# Side-chain substitutions in a minibinder against an HxlR-type protein

The target is an HTH hxlR-type domain-containing protein from Bacteroidota: MNFEEFKNCGLRRSLDVLSGKWKPLILQNLFEEDRVRFVELWRNMPRVSKKVLAEQLKQLEEDFIIERIEVYNFPSEVYYKLTENGRKLGPVLSELHLWGNGLSKKMD

The starting design is a 91-residue minibinder: SLEAEKALVKNMREMLKLTQKVYDKFDKANKAGDEKAKAKTLKTLKALTNGLGAMIYYFVELSDSEELGQEASDIDIKLNKIVKKTRAIIN

Predicted complex (target, then binder):
């Protein structure tokens, strides 16, 4: 694999998308709740600042993992939810979780 | 500024009080079978809840103050209770 092939590598793109301390927890909340408002998500993540949460939500949106939905009825609200691409990350994150748990087990 | 953000949160609290008052009128009209008053108060209630919801959404996301953000979050919880009660009546 030359440098140009590595730059466009799917593994590199995947790691770039998931880079962010709080992105796994954001995604976990969205898998559990289907749709979440910003204030609800922030309440579930008391250790993250509002600024950092907003930045990482924006990055996930720019990477087409989540989308911002506006509902124009009663109530008129703004939600975040997983895109089709975001939902496909579920099995991937589950395997990473299992693999990571295996690392902790071996260190014991 | 912090003073401007404090004034915004104060305004949100006043809007919540007004929303509660309009909800109480809506609930009373519903129980009385007054469909004209029910429809009028519902229109006002929708406008108030949508406006306050938007204020909370932008404030919590954009404010630098974690403490004032928490106050806005507490207002959101109370607003959502009003919305849920309203939905139960109109469904």
């Amino acid at each position: 694999m030359n440098f140009e092939e590595f730059k466009n590598c799917g593994l590199r793109r995947s790691l770039d998308v998931l880079s962010g301390k709080w992105k796994p927890l954001i995604l976990q909340n969205l898998f559990e709740e289907d749709r979440v408002r910003f204030v609800e998500l922030w309440r579930n993540m008391p250790r993250v600042s509002k600024k950092v949460l907003a930045e990482q939500l924006k990055q996930l949106e720019e990477d087409f993992i989540i989308e911002r939905i506006e509902v124009y009825n009663f109530p008129s609200e703004v939600y975040y939810k997983l895109t089709e691409n975001g939902r496909k990350l579920g099995p991937v994150l589950s395997e990473l979780h299992l693999w990571g748990n295996g690392l902790s087990k071996k260190m014991d | 500024s912090l003073e401007a953000e404090k004034a915004l949160v104060k305004n949100m609290r006043e809007m919540l009080k007004l929303t509660q008052k309009v909800y109480d009128k809506f609930d009373k009209a519903n129980k009385a079978g007054d469909e004209k008053a029910k429809a009028k108060t519902l229109k006002t209630l929708k406008a108030l809840t949508n406006g306050l919801g938007a204020m909370i959404y932008y404030f919590v996301e954009l404010s630098d103050s974690e403490e004032l953000g928490q106050e806005a979050s507490d207002i959101d919880i109370k607003l959502n209770k009003i919305v849920k009660k309203t939905r139960a009546i109109i469904n």

The binder's second and third helices face the site. There the target presents a hydrophobic helical patch (F38, V39, W42), basic residues around it (R37, R43, K50), strand residues (R68, V78, Y80) and a loop from N73 to S76.

All structures and binding outcomes here are computed predictions, not laboratory measurements. Each trial is compared with the baseline, the best design so far.

## Trial 1: G69W

Can tryptophan replace a glycine in helix 3?

Prediction: G69W scores below the baseline. The binder's G69 only grazes target W42, and with tryptophan the binder has no reliable placement. There may be too little room for the large ring.

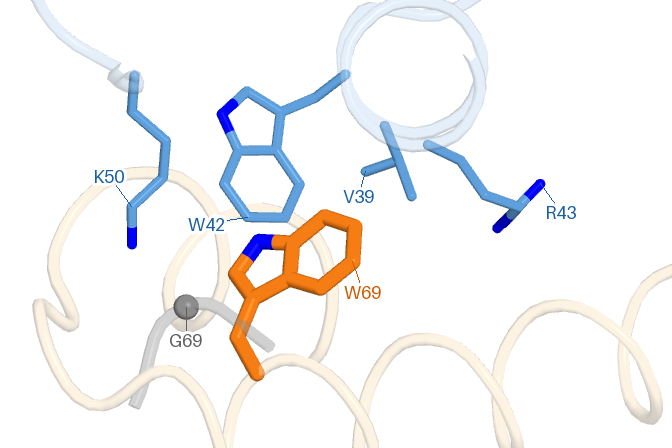
G69W with target V39, W42, R43 and K50, showing the old side chain in gray, the new one in orange and target residues in blue. Dashes in these pictures mark polar contacts in a single prediction; the description keeps to bonds found in a majority of the models.

## Trial 2: V60R

Does arginine suit position 60 in helix 2?

Prediction: The modelled interaction gets much weaker. The binder's V60 nestles against target F38, V39 and W42, whereas arginine yields no convincing complex. A long, charged side chain probably fits this hydrophobic patch poorly.

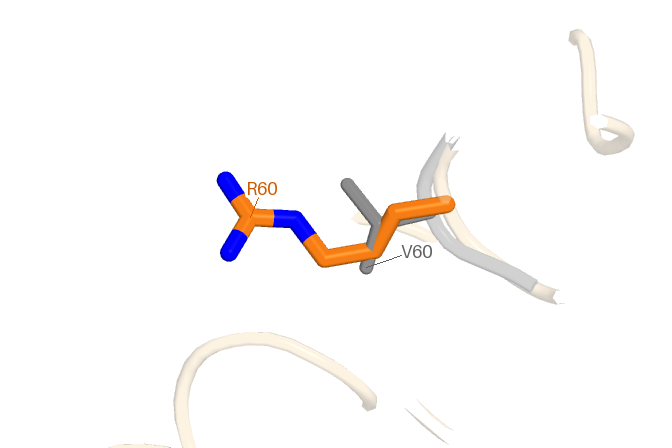
V60R with the old binder laid onto the new pose, and no target residue near enough to draw.

## Trial 3: N50F

What if N50 in helix 2 becomes phenylalanine?

Prediction: N50F is predicted to impair binding. The asparagine rests on target S76 and hydrogen-bonds to its backbone. Phenylalanine's side chain cannot make that bond, which may explain why the binder's position becomes uncertain.

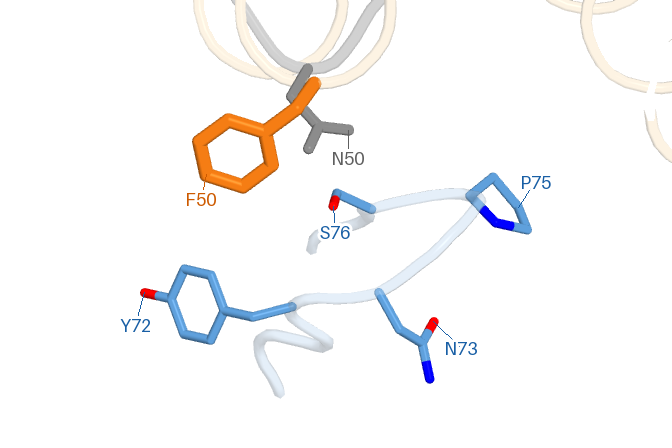
N50F beside target Y72, N73, P75 and S76.

## Trial 4: E66L

How does leucine fare in place of E66 in helix 3?

Prediction: Predicted binding is sharply reduced. The glutamate forms a salt bridge with target K50 and a hydrogen bond to its backbone. Leucine's side chain can supply neither, and no dependable binding arrangement emerges.

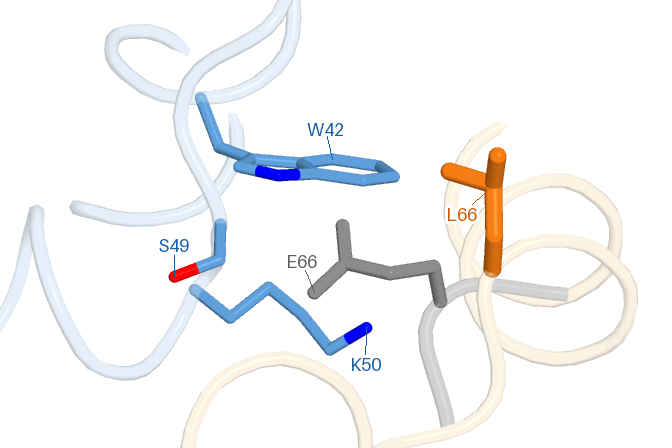
E66L with target W42, S49 and K50.

## Trial 5: V83R

What does arginine do at position 83 in helix 3?

Prediction: V83R scores far below the baseline. Valine lies against target F74 and P75, while the variant cannot be placed with confidence. These nonpolar rings likely prefer a compact, uncharged neighbour.

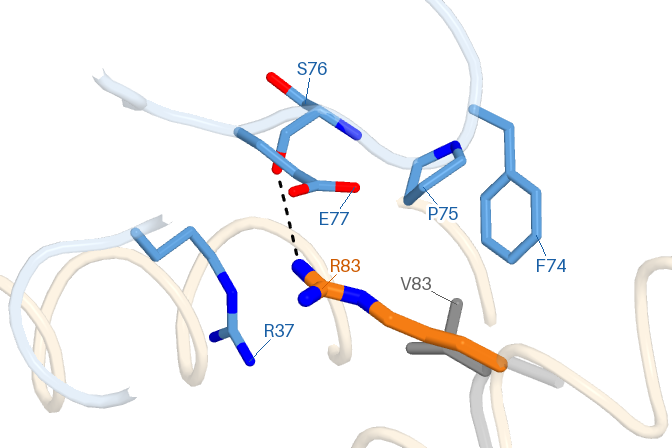
V83R with target R37, F74, P75, S76 and E77.

## Trial 6: V60E

How does a negative charge fare at binder position 60?

Prediction: V60E is predicted to be strongly deleterious. Valine's fit against target F38, V39 and W42 gives way to an uncertain pose. Burying a charge of either sign here appears costly.

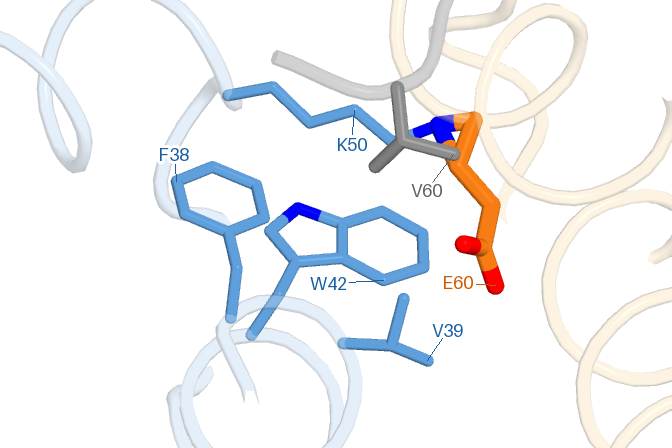
V60E with target F38, V39, W42 and K50.

## Trial 7: T86Y

Can tyrosine take the place of T86 in helix 3?

Prediction: The modelled interaction gets weaker. Threonine leans on target F74, and tyrosine leaves the complex poorly defined. Aromatic rings can stack, but this position may lack the space or angle.

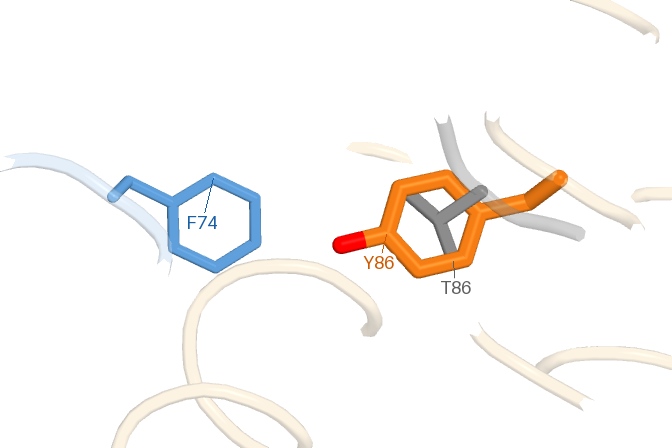
T86Y next to target F74.

## Trial 8: R87Y

What about tyrosine one residue along, at R87?

Prediction: R87Y is predicted to be neutral and is not kept. Arginine contacts target F74, and tyrosine reaches P75 as well. Binder I90 also meets target F74 while binder T49 lets go of it, so gains and losses may cancel.

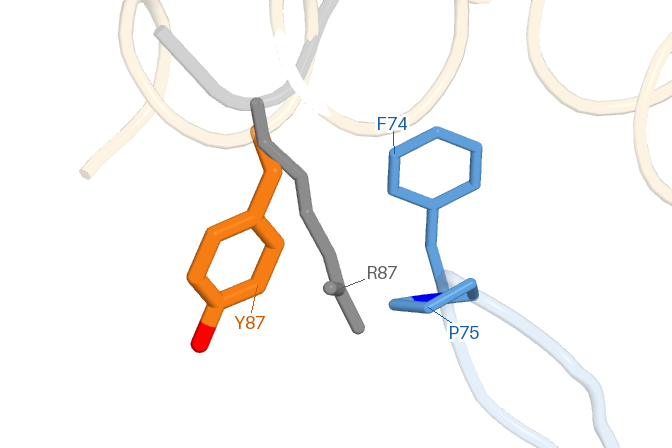
R87Y with target F74 and P75.

## Trial 9: V60L

How does leucine compare with the binder's V60?

Prediction: Predicted binding is essentially unchanged, so valine stays. Leucine still covers target F38, V39 and W42, and extends to K50. Contacts added elsewhere, including a salt bridge from binder E61 to target R68, bring no clear benefit. The patch seems to tolerate a somewhat larger nonpolar side chain.

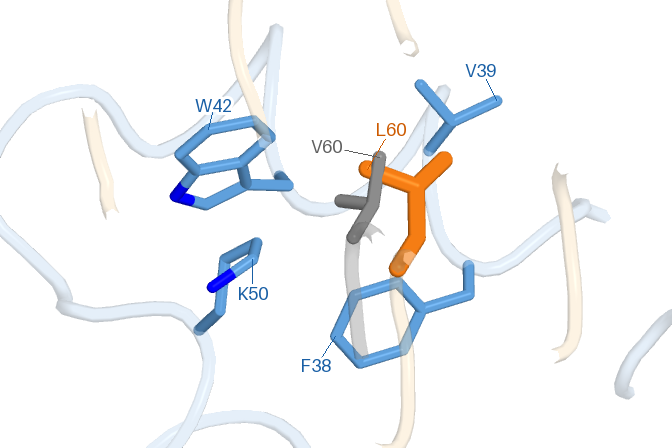
V60L with target F38, V39, W42 and K50.

## Trial 10: V60D

Can aspartate, close to valine in size, serve at position 60?

Prediction: V60D is predicted to impair binding severely. No credible interface replaces valine's contacts with target F38, V39 and W42. Since leucine is tolerated and arginine, glutamate and aspartate are not, charge is a likelier problem than size.

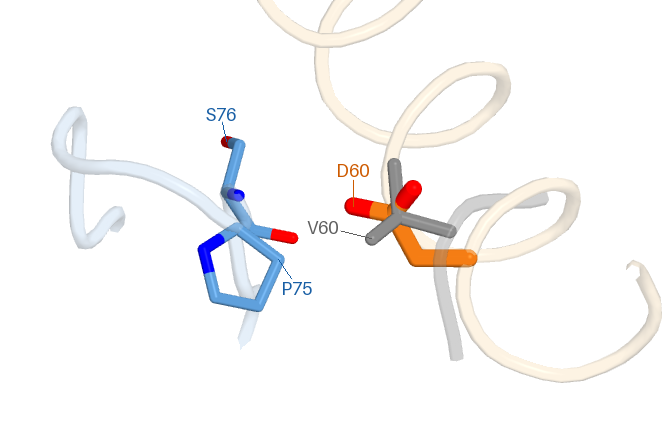
V60D with the old binder laid onto the new pose, showing target P75 and S76.

## Trial 11: R87L

Does leucine suit position 87 in helix 3?

Prediction: R87L is predicted to be beneficial and joins the baseline. Where arginine meets only target F74, leucine sits against both F74 and P75. Target F74 also gains binder I90 and loses binder T49. An aliphatic side chain may fit these rings well, but tyrosine makes the same contacts without benefit, so contacts alone do not explain the gain.

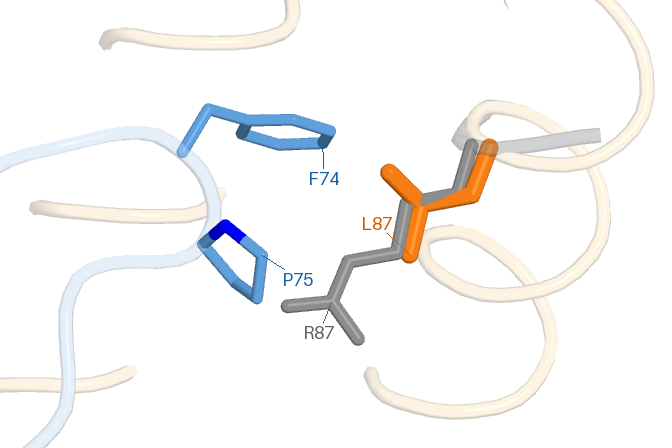
R87L with target F74 and P75.

## Trial 12: S73Y

What happens when S73 in helix 3 becomes tyrosine?

Prediction: S73Y scores far below the new baseline. Serine hydrogen-bonds to target R43 through both its backbone and its side chain. With tyrosine the binder finds no well-defined position, perhaps because the ring crowds this close polar contact.

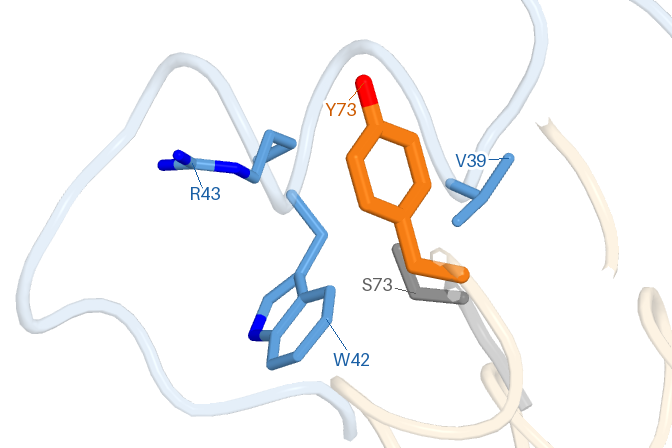
S73Y with target V39, W42 and R43.

## Trial 13: I77T

Can threonine stand in for I77 in helix 3?

Prediction: Predicted binding is reduced. Isoleucine presses against target R43, and threonine trades that packing for a hydrogen bond. Arginine has a nonpolar stem, and covering it may be worth more than a bond that competes with water.

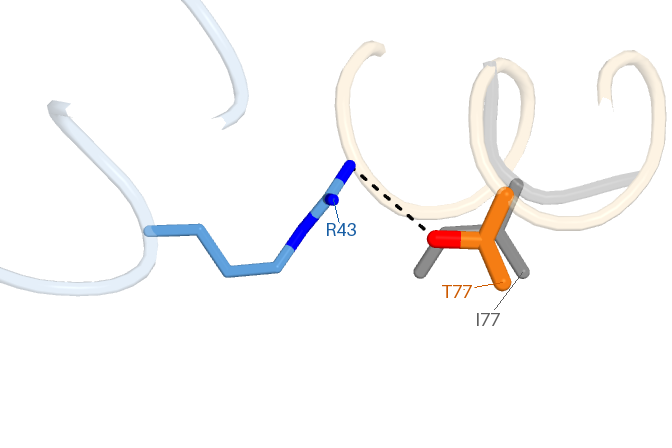
I77T beside target R43.

## Trial 14: N50Y

How does tyrosine fare at position 50 in helix 2?

Prediction: N50Y is predicted to be deleterious. In this baseline, asparagine hydrogen-bonds to the backbone of target N73 and S76. Tyrosine still touches S76 but loses those bonds. Together with N50F, this suggests that the loop favors a small polar partner over an aromatic one.

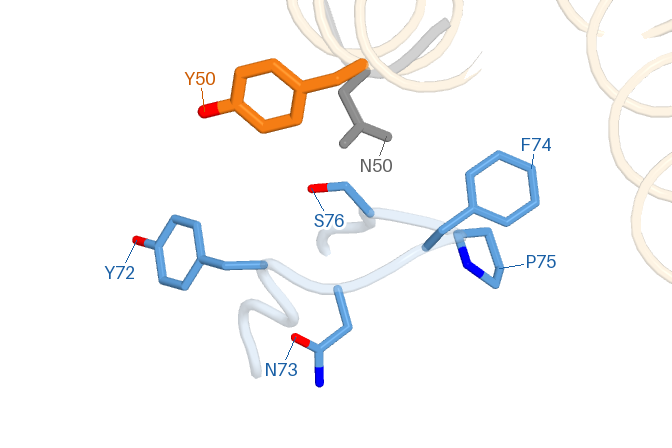
N50Y with target residues Y72 through S76.

## Trial 15: N80Q

What follows from lengthening N80 in helix 3 to glutamine?

Prediction: The modelled interaction gets stronger, and N80Q is carried forward with R87L. Asparagine only brushes target R37, whereas glutamine settles against it. The extra methylene probably supplies the reach while keeping a polar amide near the charged arginine.

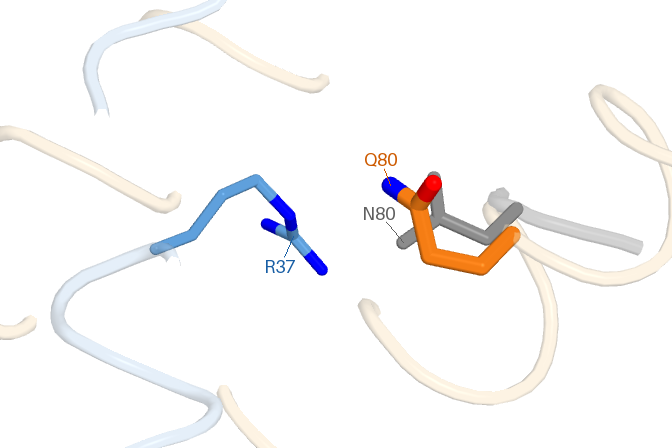
N80Q beside target R37.

## Trial 16: E66L

How does E66L behave alongside R87L/N80Q?

Prediction: It scores below the baseline again, though less steeply. Glutamate touches target S49 and holds K50 by a salt bridge and a hydrogen bond to its backbone. Leucine instead contacts target W42, which apparently does not make up for the loss.

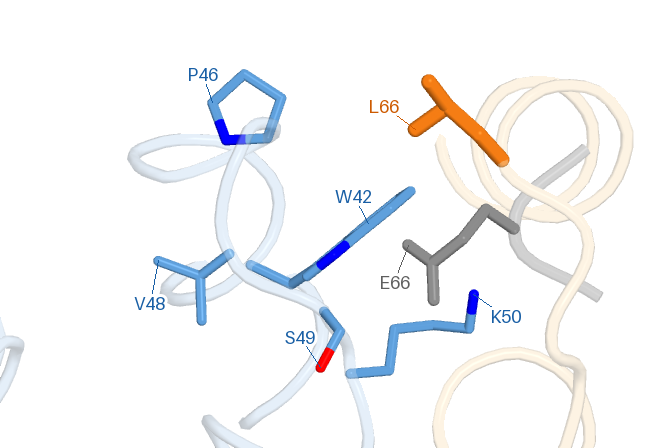
E66L with target W42, P46, V48, S49 and K50.

## Trial 17: F59I

What if F59 in helix 2 becomes isoleucine?

Prediction: Predicted binding is greatly improved, and F59I enters the baseline. Phenylalanine has no consistent target contact, but isoleucine's backbone hydrogen-bonds to target K50. Binder T49 regains target F74, while binder E66 loses its salt bridge to target K50. Because the new bond uses the backbone, the effect is probably indirect: a smaller side chain may let the helix sit differently.

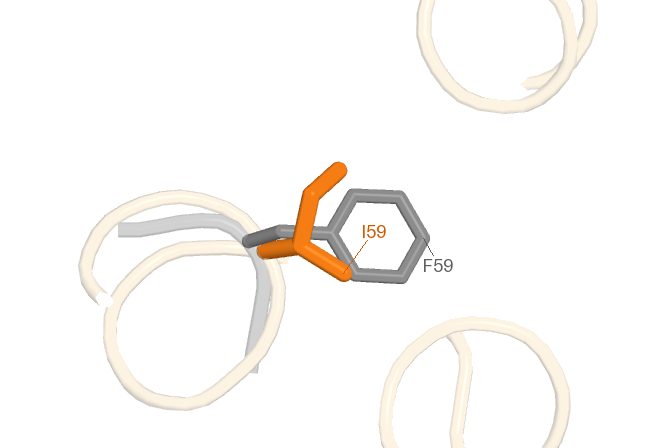
F59I, with no target residue near enough to draw.

## Trial 18: D76M

Can methionine replace D76 in helix 3?

Prediction: The modelled interaction gets far weaker, so aspartate stays. It forms salt bridges with target R37 and R43, and with methionine the pose becomes unreliable. These arginines likely need a negative partner.

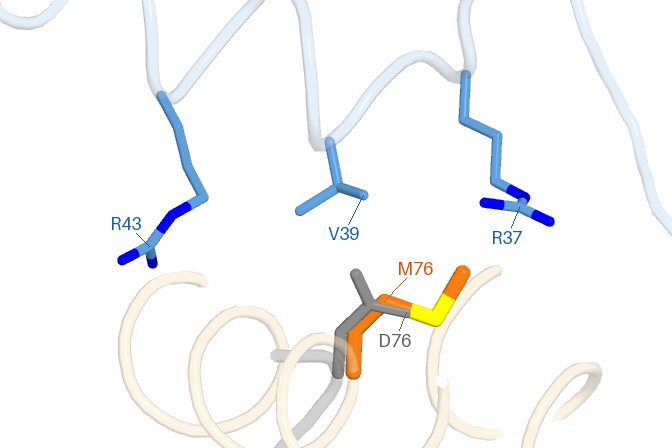
D76M with target R37, V39 and R43.

## The final design: F59I/N80Q/R87L

The best design overall is: SLEAEKALVKNMREMLKLTQKVYDKFDKANKAGDEKAKAKTLKTLKALTNGLGAMIYYIVELSDSEELGQEASDIDIKLQKIVKKTLAIIN

It scores far above the start, and its interface is predicted with confidence.

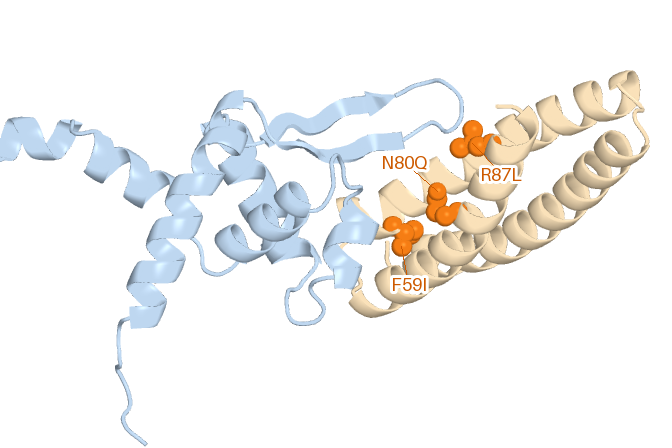
The final complex, with the target in pale blue, the binder in pale orange and the F59I/N80Q/R87L side chains as orange spheres.

## What this target wants from a binder

The predictions favor aliphatic side chains on the target's hydrophobic surfaces. Valine or leucine at binder position 60 covers target F38, V39 and W42. Binder V83 and L87, supported by T86 and I90, meet the target's F74 and P75 loop.

Around these patches, the models favor well-placed polar groups. Binder D76 pairs with target R37 and R43, with Q80 against the former and a small S73 and nonpolar I77 against the latter. Binder N50 bonds to the target loop's backbone. Target K50 is held largely by the binder's backbone, with isoleucine favored at binder position 59, while binder E66 bonds to that lysine's backbone. Binder Y57 and E61 hydrogen-bond to target R68 and Y80, respectively, though no trial tests them.

The predictions argue against charge at binder position 60, arginine at 83, aromatic bulk at 50, 69, 73 and 86, threonine at 77, and nonpolar replacements for E66 or D76.